# Editing a minibinder against a bacterial pyrophosphokinase

The target is bacterial 2-amino-4-hydroxy-6-hydroxymethyldihydropteridine pyrophosphokinase.

Target sequence: MAHTYLSLGSNLSDRLLYLRRAVQHLSSIPDSRLCGISPIYETEPVSPIAQGDFLNLAISFETGLAPEPLLRTLKDAERAAGRTASPRWGPREIDIDILFYDDLDVAFDGLVIPHPEMHLRRFVLAPLADIAPDLVHPRLGLTVRELLQVCPDAHRVQPFELVQGIV

Starting binder, the initial baseline: RKEEERERLRRILKEIVRIIQEIKSSGRKRFTREEQRKLNKYAREFEKIIKRLGNDDEFEFIFEALKKLIKKYMR

A model of the two together, with the target as the first chain:
């Protein structure tokens, strides 16, 4: 079983609905187990196209899937949650990204682990720090907490209050 | 070897982050002279190692971010 961390985001239509669907699909993946879910954050989009704010969260996840089958399964989960074709840089129903997979530092046919830009994105680091602040980035040797403290990203990231739970 | 050089970069990053954490928690607006001397030394060492390794985008990006933060507290 490998321990992996995922980032989920949505900024189109009913953002919570898309996040809930994605979490539900992830929870049903065979040979896998959802271990933790961060609080949700509302975050400012990084795009030349005007669009609404994202909701972002991080997930701790255990899986028997290797990185490439995992990526394919996550793309299936995006589609099952309602992801449709969208213009580049535009709003999306749901995004699911792999941040870490154990301590791997690798590149496979369009899959780079750890995620190559996570240390530059406050909307990734803030939720991740809630569930894994002491996790060490295998390439950089800094913890998630340390990466967040030095992150240059000034985009707004703030806790999002739920009336009902995400699960 | 390249992995030994990366380990040295990681150690330098940790020390720089520690100094930044200290000044942020202290409320001071400027580094002490000793802190500035250490940061300048670490920055030079980091740059020399990166040159020997060739480019490494992740290390370069985090180092540029740290330099930007450090400038806020330099004279």
């Amino acid at each position: 079983m490998a321990h992996t961390y995922l980032s989920l985001g949505s900024n189109l239509s009913d953002r919570l609905l898309y996040l809930r669907r994605a979490v539900q699909h992830l929870s049903s993946i065979p040979d896998s187990r959802l271990c933790g879910i961060s609080p949700i954050y509302e975050t400012e989009p990084v795009s030349p196209i005007a669009q609404g704010d994202f909701l972002n969260l991080a997930i701790s996840f255990e899986t028997g899937l290797a990185p490439e089958p995992l990526l394919r399964t996550l793309k299936d989960a995006e589609r099952a949650a309602g992801r449709t074709a969208s213009p580049r840089w535009g709003p999306r129903e749901i995004d699911i990204d792999i941040l870490f997979y154990d301590d791997l530092d690798v590149a496979f046919d369009g899959l780079v682990i750890p995620h190559p830009e996570m240390h530059l994105r406050r909307f990734v680091l803030a939720p991740l720090a809630d569930i894994a602040p002491d996790l060490v980035h295998p390439r950089l040797g800094l913890t998630v907490r340390e990466l967040l403290q030095v992150c240059p990203d000034a985009h707004r990231v703030q806790p999002f209050e739920l009336v009902q739970g995400i699960v | 070897r390249k992995e030994e050089e990366r380990e040295r970069l990681r150690r330098i990053l940790k020390e720089i982050v520690r100094i930044i954490q200290e000044i942020k928690s202290s409320g001071r607006k400027r580094f002490t002279r000793e802190e500035q001397r250490k940061l300048n030394k670490y920055a030079r060492e980091f740059e020399k190692i990166i040159k020997r390794l060739g480019n490494d985008d992740e290390f370069e990006f985090i180092f540029e971010a740290l330099k930007k933060l450090i400038k806020k507290y330099m004279r």

Every structure and binding effect described here is computed, not measured.

## Round 1: R10I and L13Y

Binder R10 hydrogen-bonds to the backbone of target R139 and lies against L140 and G141, while binder L13 touches target L142. Do R10I and L13Y compromise recognition of the target?

Result: Yes, predicted recognition is severely compromised, and the baseline stays. No reliable binding pose emerges. Isoleucine cannot make arginine's hydrogen bond, and tyrosine may crowd the target's loop.

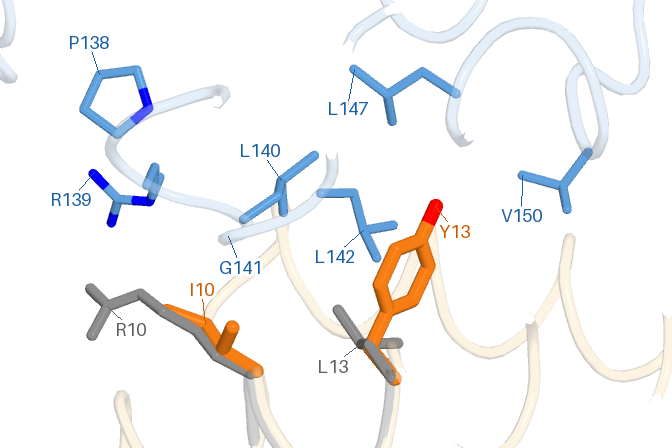
R10I and L13Y laid onto the baseline pose near target R139 to L142, with old side chains gray, new ones orange and target residues blue. Each close-up shows one of several predicted models, with close polar atoms joined by dashes; the text goes by what most predictions agree on, which may be fewer bonds.

## Round 2: E58V and I62M

Binder E58 touches target H119 and forms a salt bridge with R139, and binder I62 also touches H119. Are E58V and I62M likely to reinforce the interaction?

Result: Yes, it is predicted to be reinforced, and this becomes the baseline. V58 meets target H119, R139 and L140, and M62 reaches H119, L140 and L142. Covering the two leucines with nonpolar side chains probably outweighs the lost salt bridge.

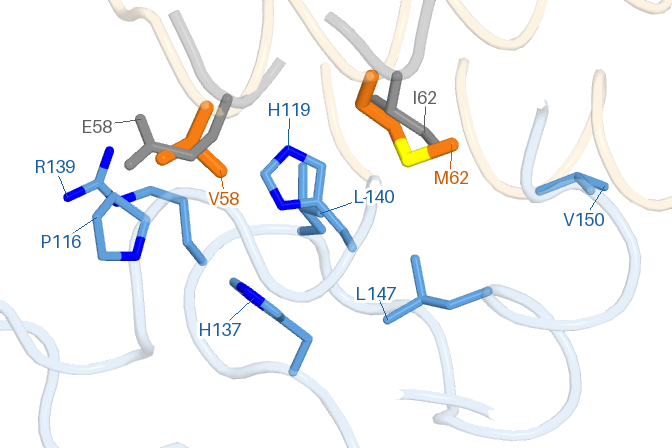
E58V and I62M beside target H119, R139 and L140.

## Round 3: K14D and A65V

Binder K14 forms a salt bridge with target E146, and binder A65 rests against target P152. Should K14D and A65V be kept?

Result: No, they seem to undermine predicted binding badly, leaving no dependable pose. Aspartate would bring a negative charge toward E146, and branched valine may not fit where alanine does.

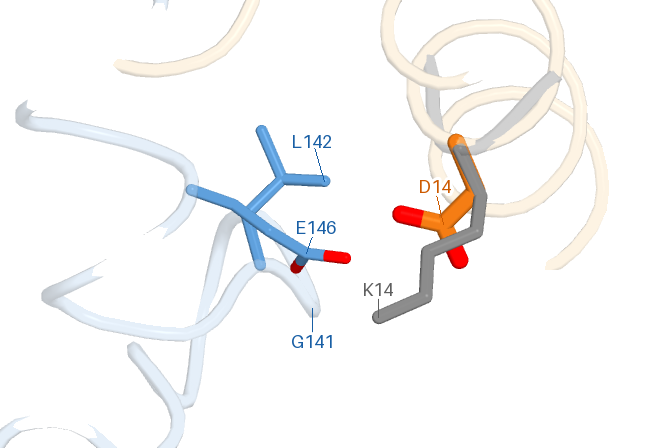
K14D laid onto the baseline pose near target L142 and E146.

## Round 4: K14E and F61H

Binder K14 pairs with target E146, and binder F61 lies against target L120. In the model, do K14E and F61H tighten or loosen the complex?

Result: They loosen the modelled complex and are dropped. H61 still meets L120, but E14 loses the salt bridge and only grazes target L142. Both acidic replacements at 14 accompany a decline, suggesting that E146 favors a positive partner, though neither was tried alone.

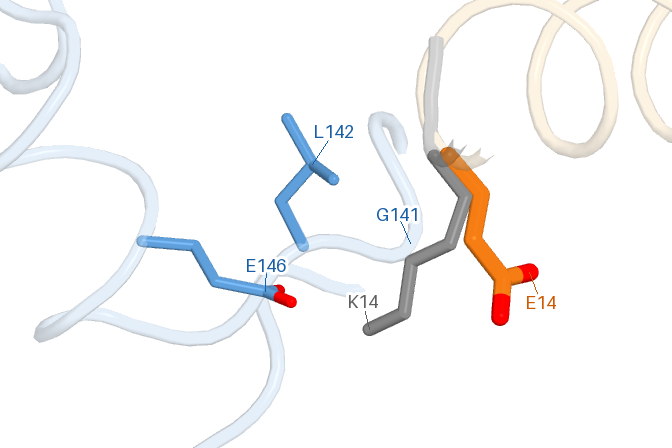
K14E near target L142 and E146.

## Round 5: A65Q and L69Y

Binder A65 touches target P152, and binder L69 touches target V150. Suppose someone swapped in A65Q and L69Y. Would that be an upgrade?

Result: No, it is a predicted downgrade, so the baseline holds. Q65 reaches target L120 as well as P152, and Y69 stays on V150, but binder V58 loses target H119. The larger, more polar side chains may nudge the binder's third helix out of place.

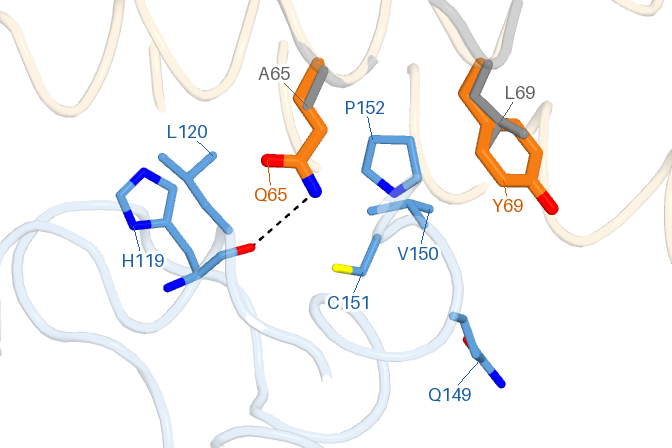
A65Q and L69Y beside target L120, V150 and P152.

## Round 6: V17S and L69M

Binder V17 nestles among target L142, E146 and V150, and binder L69 also meets V150. Does the variant with V17S and L69M bind more tightly or more loosely than the baseline?

Result: Far more loosely, by prediction, and it is set aside. M69 extends to target C151 and P152, but S17 only brushes valine's former partners. Small, polar serine probably leaves a nonpolar hollow underfilled.

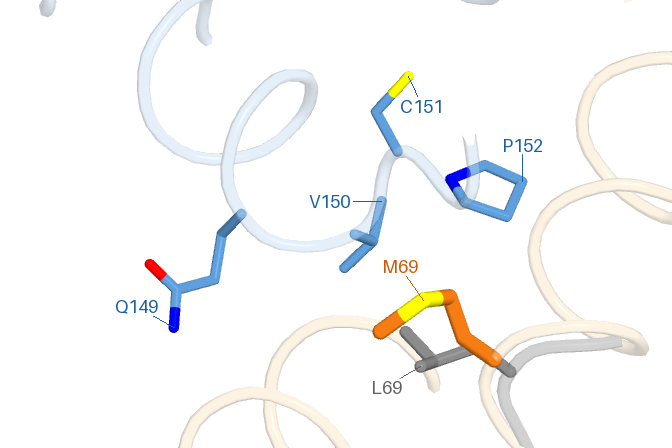
L69M beside target V150, C151 and P152.

## Round 7: M62R and K68L

Binder M62 touches target H119, L140 and L142, whereas binder K68 has no lasting contact with the target. Do M62R and K68L compromise recognition?

Result: Yes, predicted recognition suffers heavily, and both are discarded. The model cannot place the binder with any certainty. Burying arginine's charge against leucines is the likelier cause.

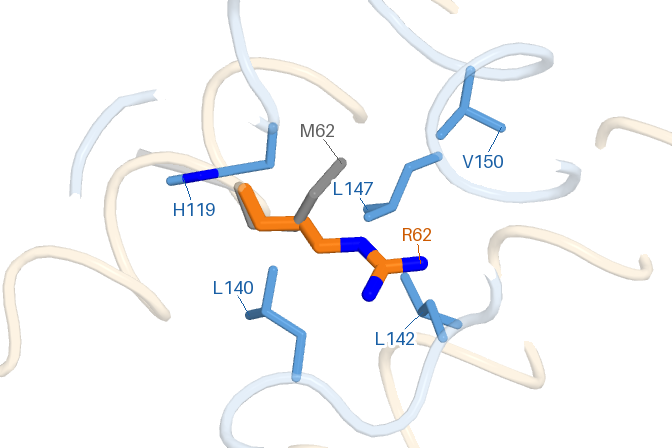
M62R laid onto the baseline pose near target H119, L140 and L142.

## Round 8: V17T, Q21S, L66E and L69I

Binder V17, L66 and L69 all touch target V150, with V17 also meeting L142 and E146. Binder Q21 hydrogen-bonds to target Q149. Are V17T, Q21S, L66E and L69I likely to reinforce the interaction?

Result: No, it is predicted to be greatly undermined, with no credible pose, and the baseline remains. A hydroxyl at 17 and a charge at 66 plausibly spoil the nonpolar cover around V150.

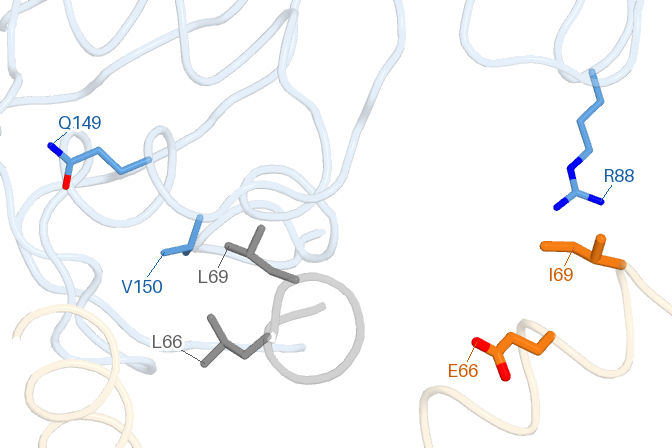
L66E and L69I laid onto the baseline pose near target Q149 and V150.

## Round 9: Q21I and F61M

Binder Q21 hydrogen-bonds to target Q149, and binder F61 leans on target L120. Should Q21I and F61M be kept?

Result: Yes, they seem to boost predicted binding and join the baseline. I21 rests against Q149 without a hydrogen bond, and M61 still touches L120. The partners are unchanged, so the contacts do not explain the gain.

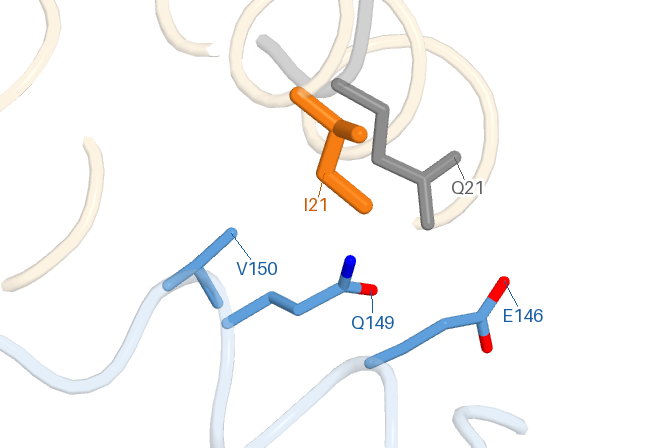
Q21I beside target E146, Q149 and V150.

## Round 10: G54P and L69I

Binder G54 sits in a loop with no persistent target contact, and binder L69 touches target V150. Do G54P and L69I tighten or loosen the modelled complex?

Result: Neither; predicted binding is about the same, and the baseline stays. P54 makes no regular contact either, and I69 keeps V150, apparently serving as well as leucine.

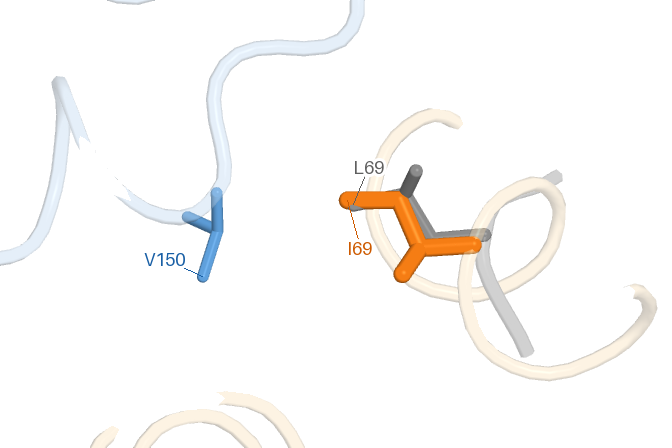
L69I beside target V150.

## Round 11: R1S, D57K, F59M and M61E

Binder R1 and D57 have no stable target contacts. Binder F59 touches target R139 and L140, and binder M61 touches target L120. Would swapping in R1S, D57K, F59M and M61E be an upgrade?

Result: Yes, a predicted upgrade, and all four carry forward. K57 forms a salt bridge with target E117, M59 keeps L140, and S1 stays uninvolved. E61 hydrogen-bonds to target H119 and retains L120, although it sits near the like charge of E117.

Elsewhere, binder R10 loses its backbone hydrogen bond, and binder M62 slips away from target H119. The new polar pairings may outweigh these costs, but no single edit can be credited.

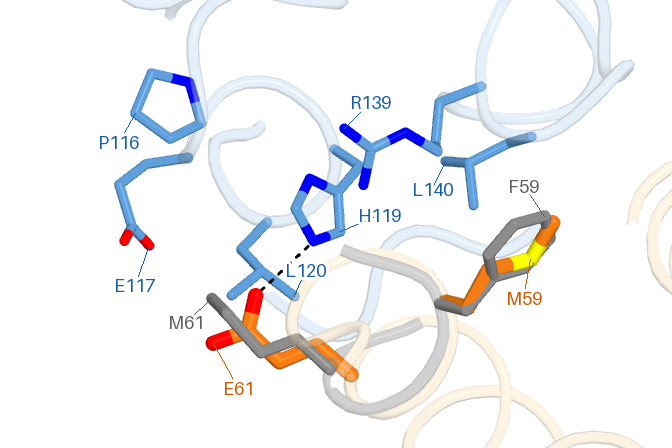
M61E and F59M near target E117, H119, L120 and L140.

## Round 12: L13V and I21L

Binder L13 now touches target L140, and binder I21 touches target Q149. Does the variant with L13V and I21L bind more tightly or more loosely?

Result: Neither; it is predicted to bind about as well, and is not adopted. V13 meets target L142 instead, and L21 keeps Q149. Both positions seem to accept similar aliphatic side chains.

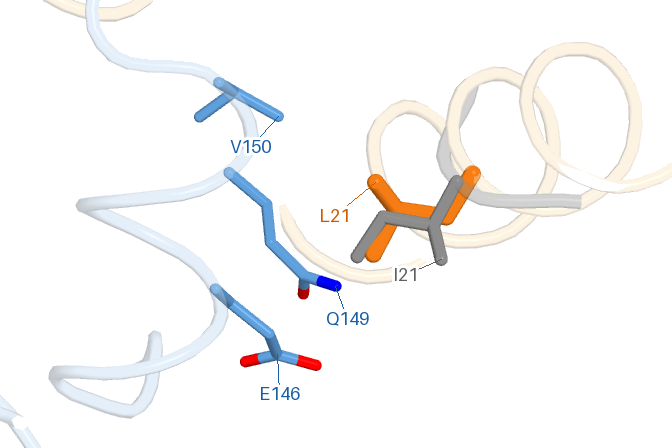
I21L beside target E146, Q149 and V150.

## Round 13: E61W and L66A

Binder E61 hydrogen-bonds to target H119 and touches L120, close to E117. Binder L66 lies against target V150. Do E61W and L66A compromise recognition?

Result: Yes, predicted recognition is compromised, so the baseline stands. W61 keeps L120 but loses the hydrogen bond, and A66 falls short of the target. Either loss could be responsible, and binder M62's added contacts with target H119 and V150 evidently do not compensate.

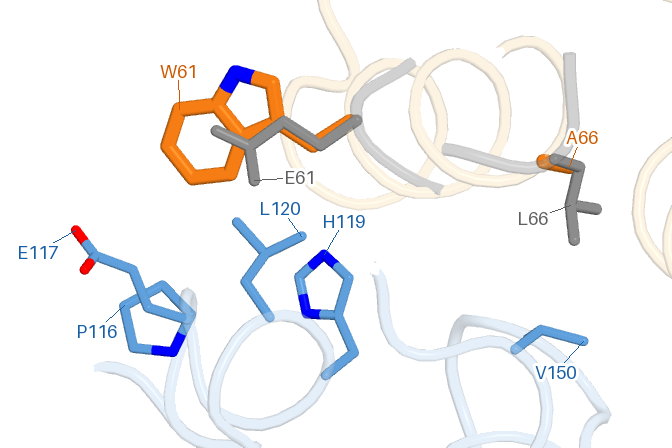
E61W and L66A near target H119, L120 and V150.

## Round 14: R10W, L13V, E61F and M62L

Binder R10 lies along target R139 to G141, and binder L13 touches L140. Binder E61 engages target H119 and L120, and binder M62 covers L140 and L142. Are R10W, L13V, E61F and M62L likely to reinforce the interaction?

Result: No, it is predicted to be sharply undermined, and all four are dropped. No trustworthy pose is found. V13 and F61 were tolerated in earlier designs, so suspicion falls on bulky tryptophan at 10 or the shorter reach of leucine at 62.

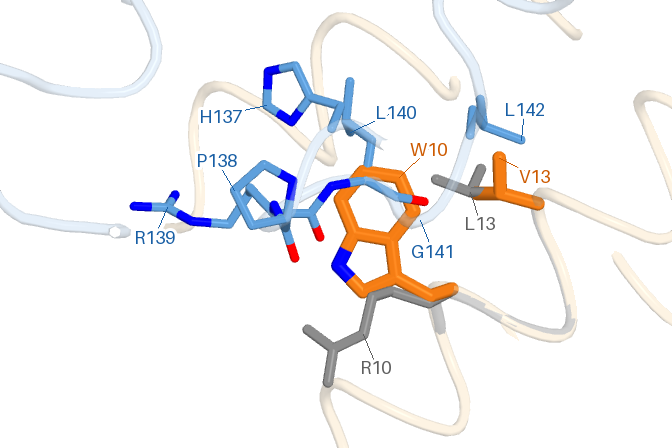
R10W and L13V laid onto the baseline pose near target R139 to L142.

## Round 15: I21L, D56H, M59D and L69M

Binder D56 forms a salt bridge with target R139. Binder I21, M59 and L69 touch target Q149, L140 and V150, respectively. Should I21L, D56H, M59D and L69M be kept?

Result: They are optional, since predicted binding seems unaffected, and the baseline is retained. H56 merely touches R139 while D59 takes over the salt bridge, which may balance out. L21 and M69 keep their partners. Tolerance of M69 here points toward V17S as the trouble in round 6.

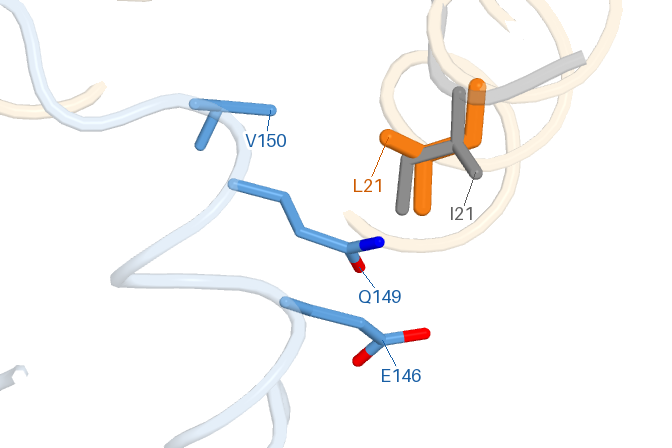
I21L near target Q149 and V150.

## Round 16: I21F and E61D

Binder I21 touches target Q149, while binder E61 hydrogen-bonds to target H119 and touches L120. Do I21F and E61D tighten or loosen the modelled complex?

Result: Neither; it is essentially unchanged, as is the baseline. F21 adds contact with target E146. D61 keeps both H119 and L120 without coming close to E117, so the shorter acid appears to do the same job.

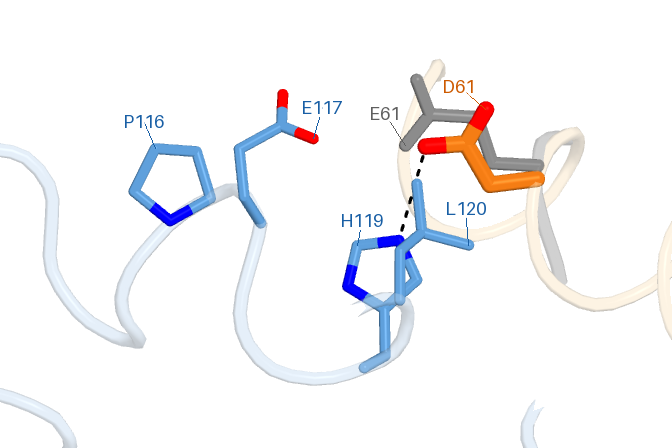
E61D near target E117, H119 and L120.

## What this target wants from a binder

The best design comes from round 11 and is predicted to bind far better than the start, with a confidently modelled interface. It carries R1S, Q21I, D57K, E58V, F59M, F61E and I62M.

Final binder: SKEEERERLRRILKEIVRIIIEIKSSGRKRFTREEQRKLNKYAREFEKIIKRLGNDKVMEEMFEALKKLIKKYMR

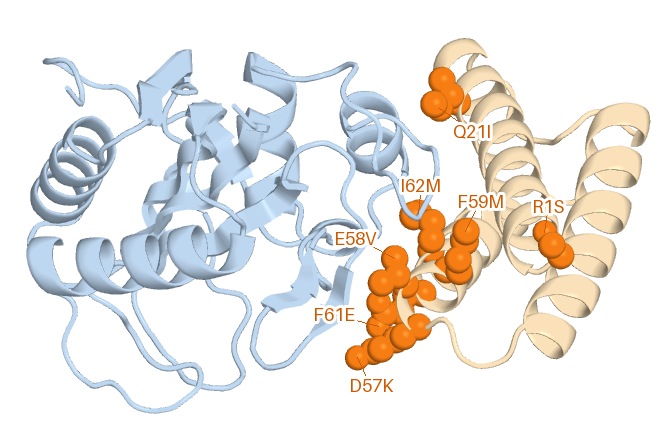
The whole final complex, with the target pale blue, the binder pale orange and side chains that differ from the start as orange spheres.

The predictions favor nonpolar cover over target L140, L142 and V150, supplied by binder L13, V17, V58, M62, L66 and L69. Valine or leucine suits binder position 13, and leucine, isoleucine or methionine suits 69. Small A65 fits against target P152, while position 21 accepts several hydrophobic side chains beside target Q149.

Around this core, they favor complementary polar groups: binder K14 facing target E146, K57 facing E117, an acid at 56 or 59 facing R139, and an acid at 61 hydrogen-bonding to H119. Binder R10 is best left along the target's loop at R139 to G141.

The predictions disfavor acids at binder position 14, polar residues at 17, charge at 62 or 66, truncation of L66, larger residues at 65, and tyrosine at 13 or 69. Because every edit came with others, these preferences remain inferences from combinations.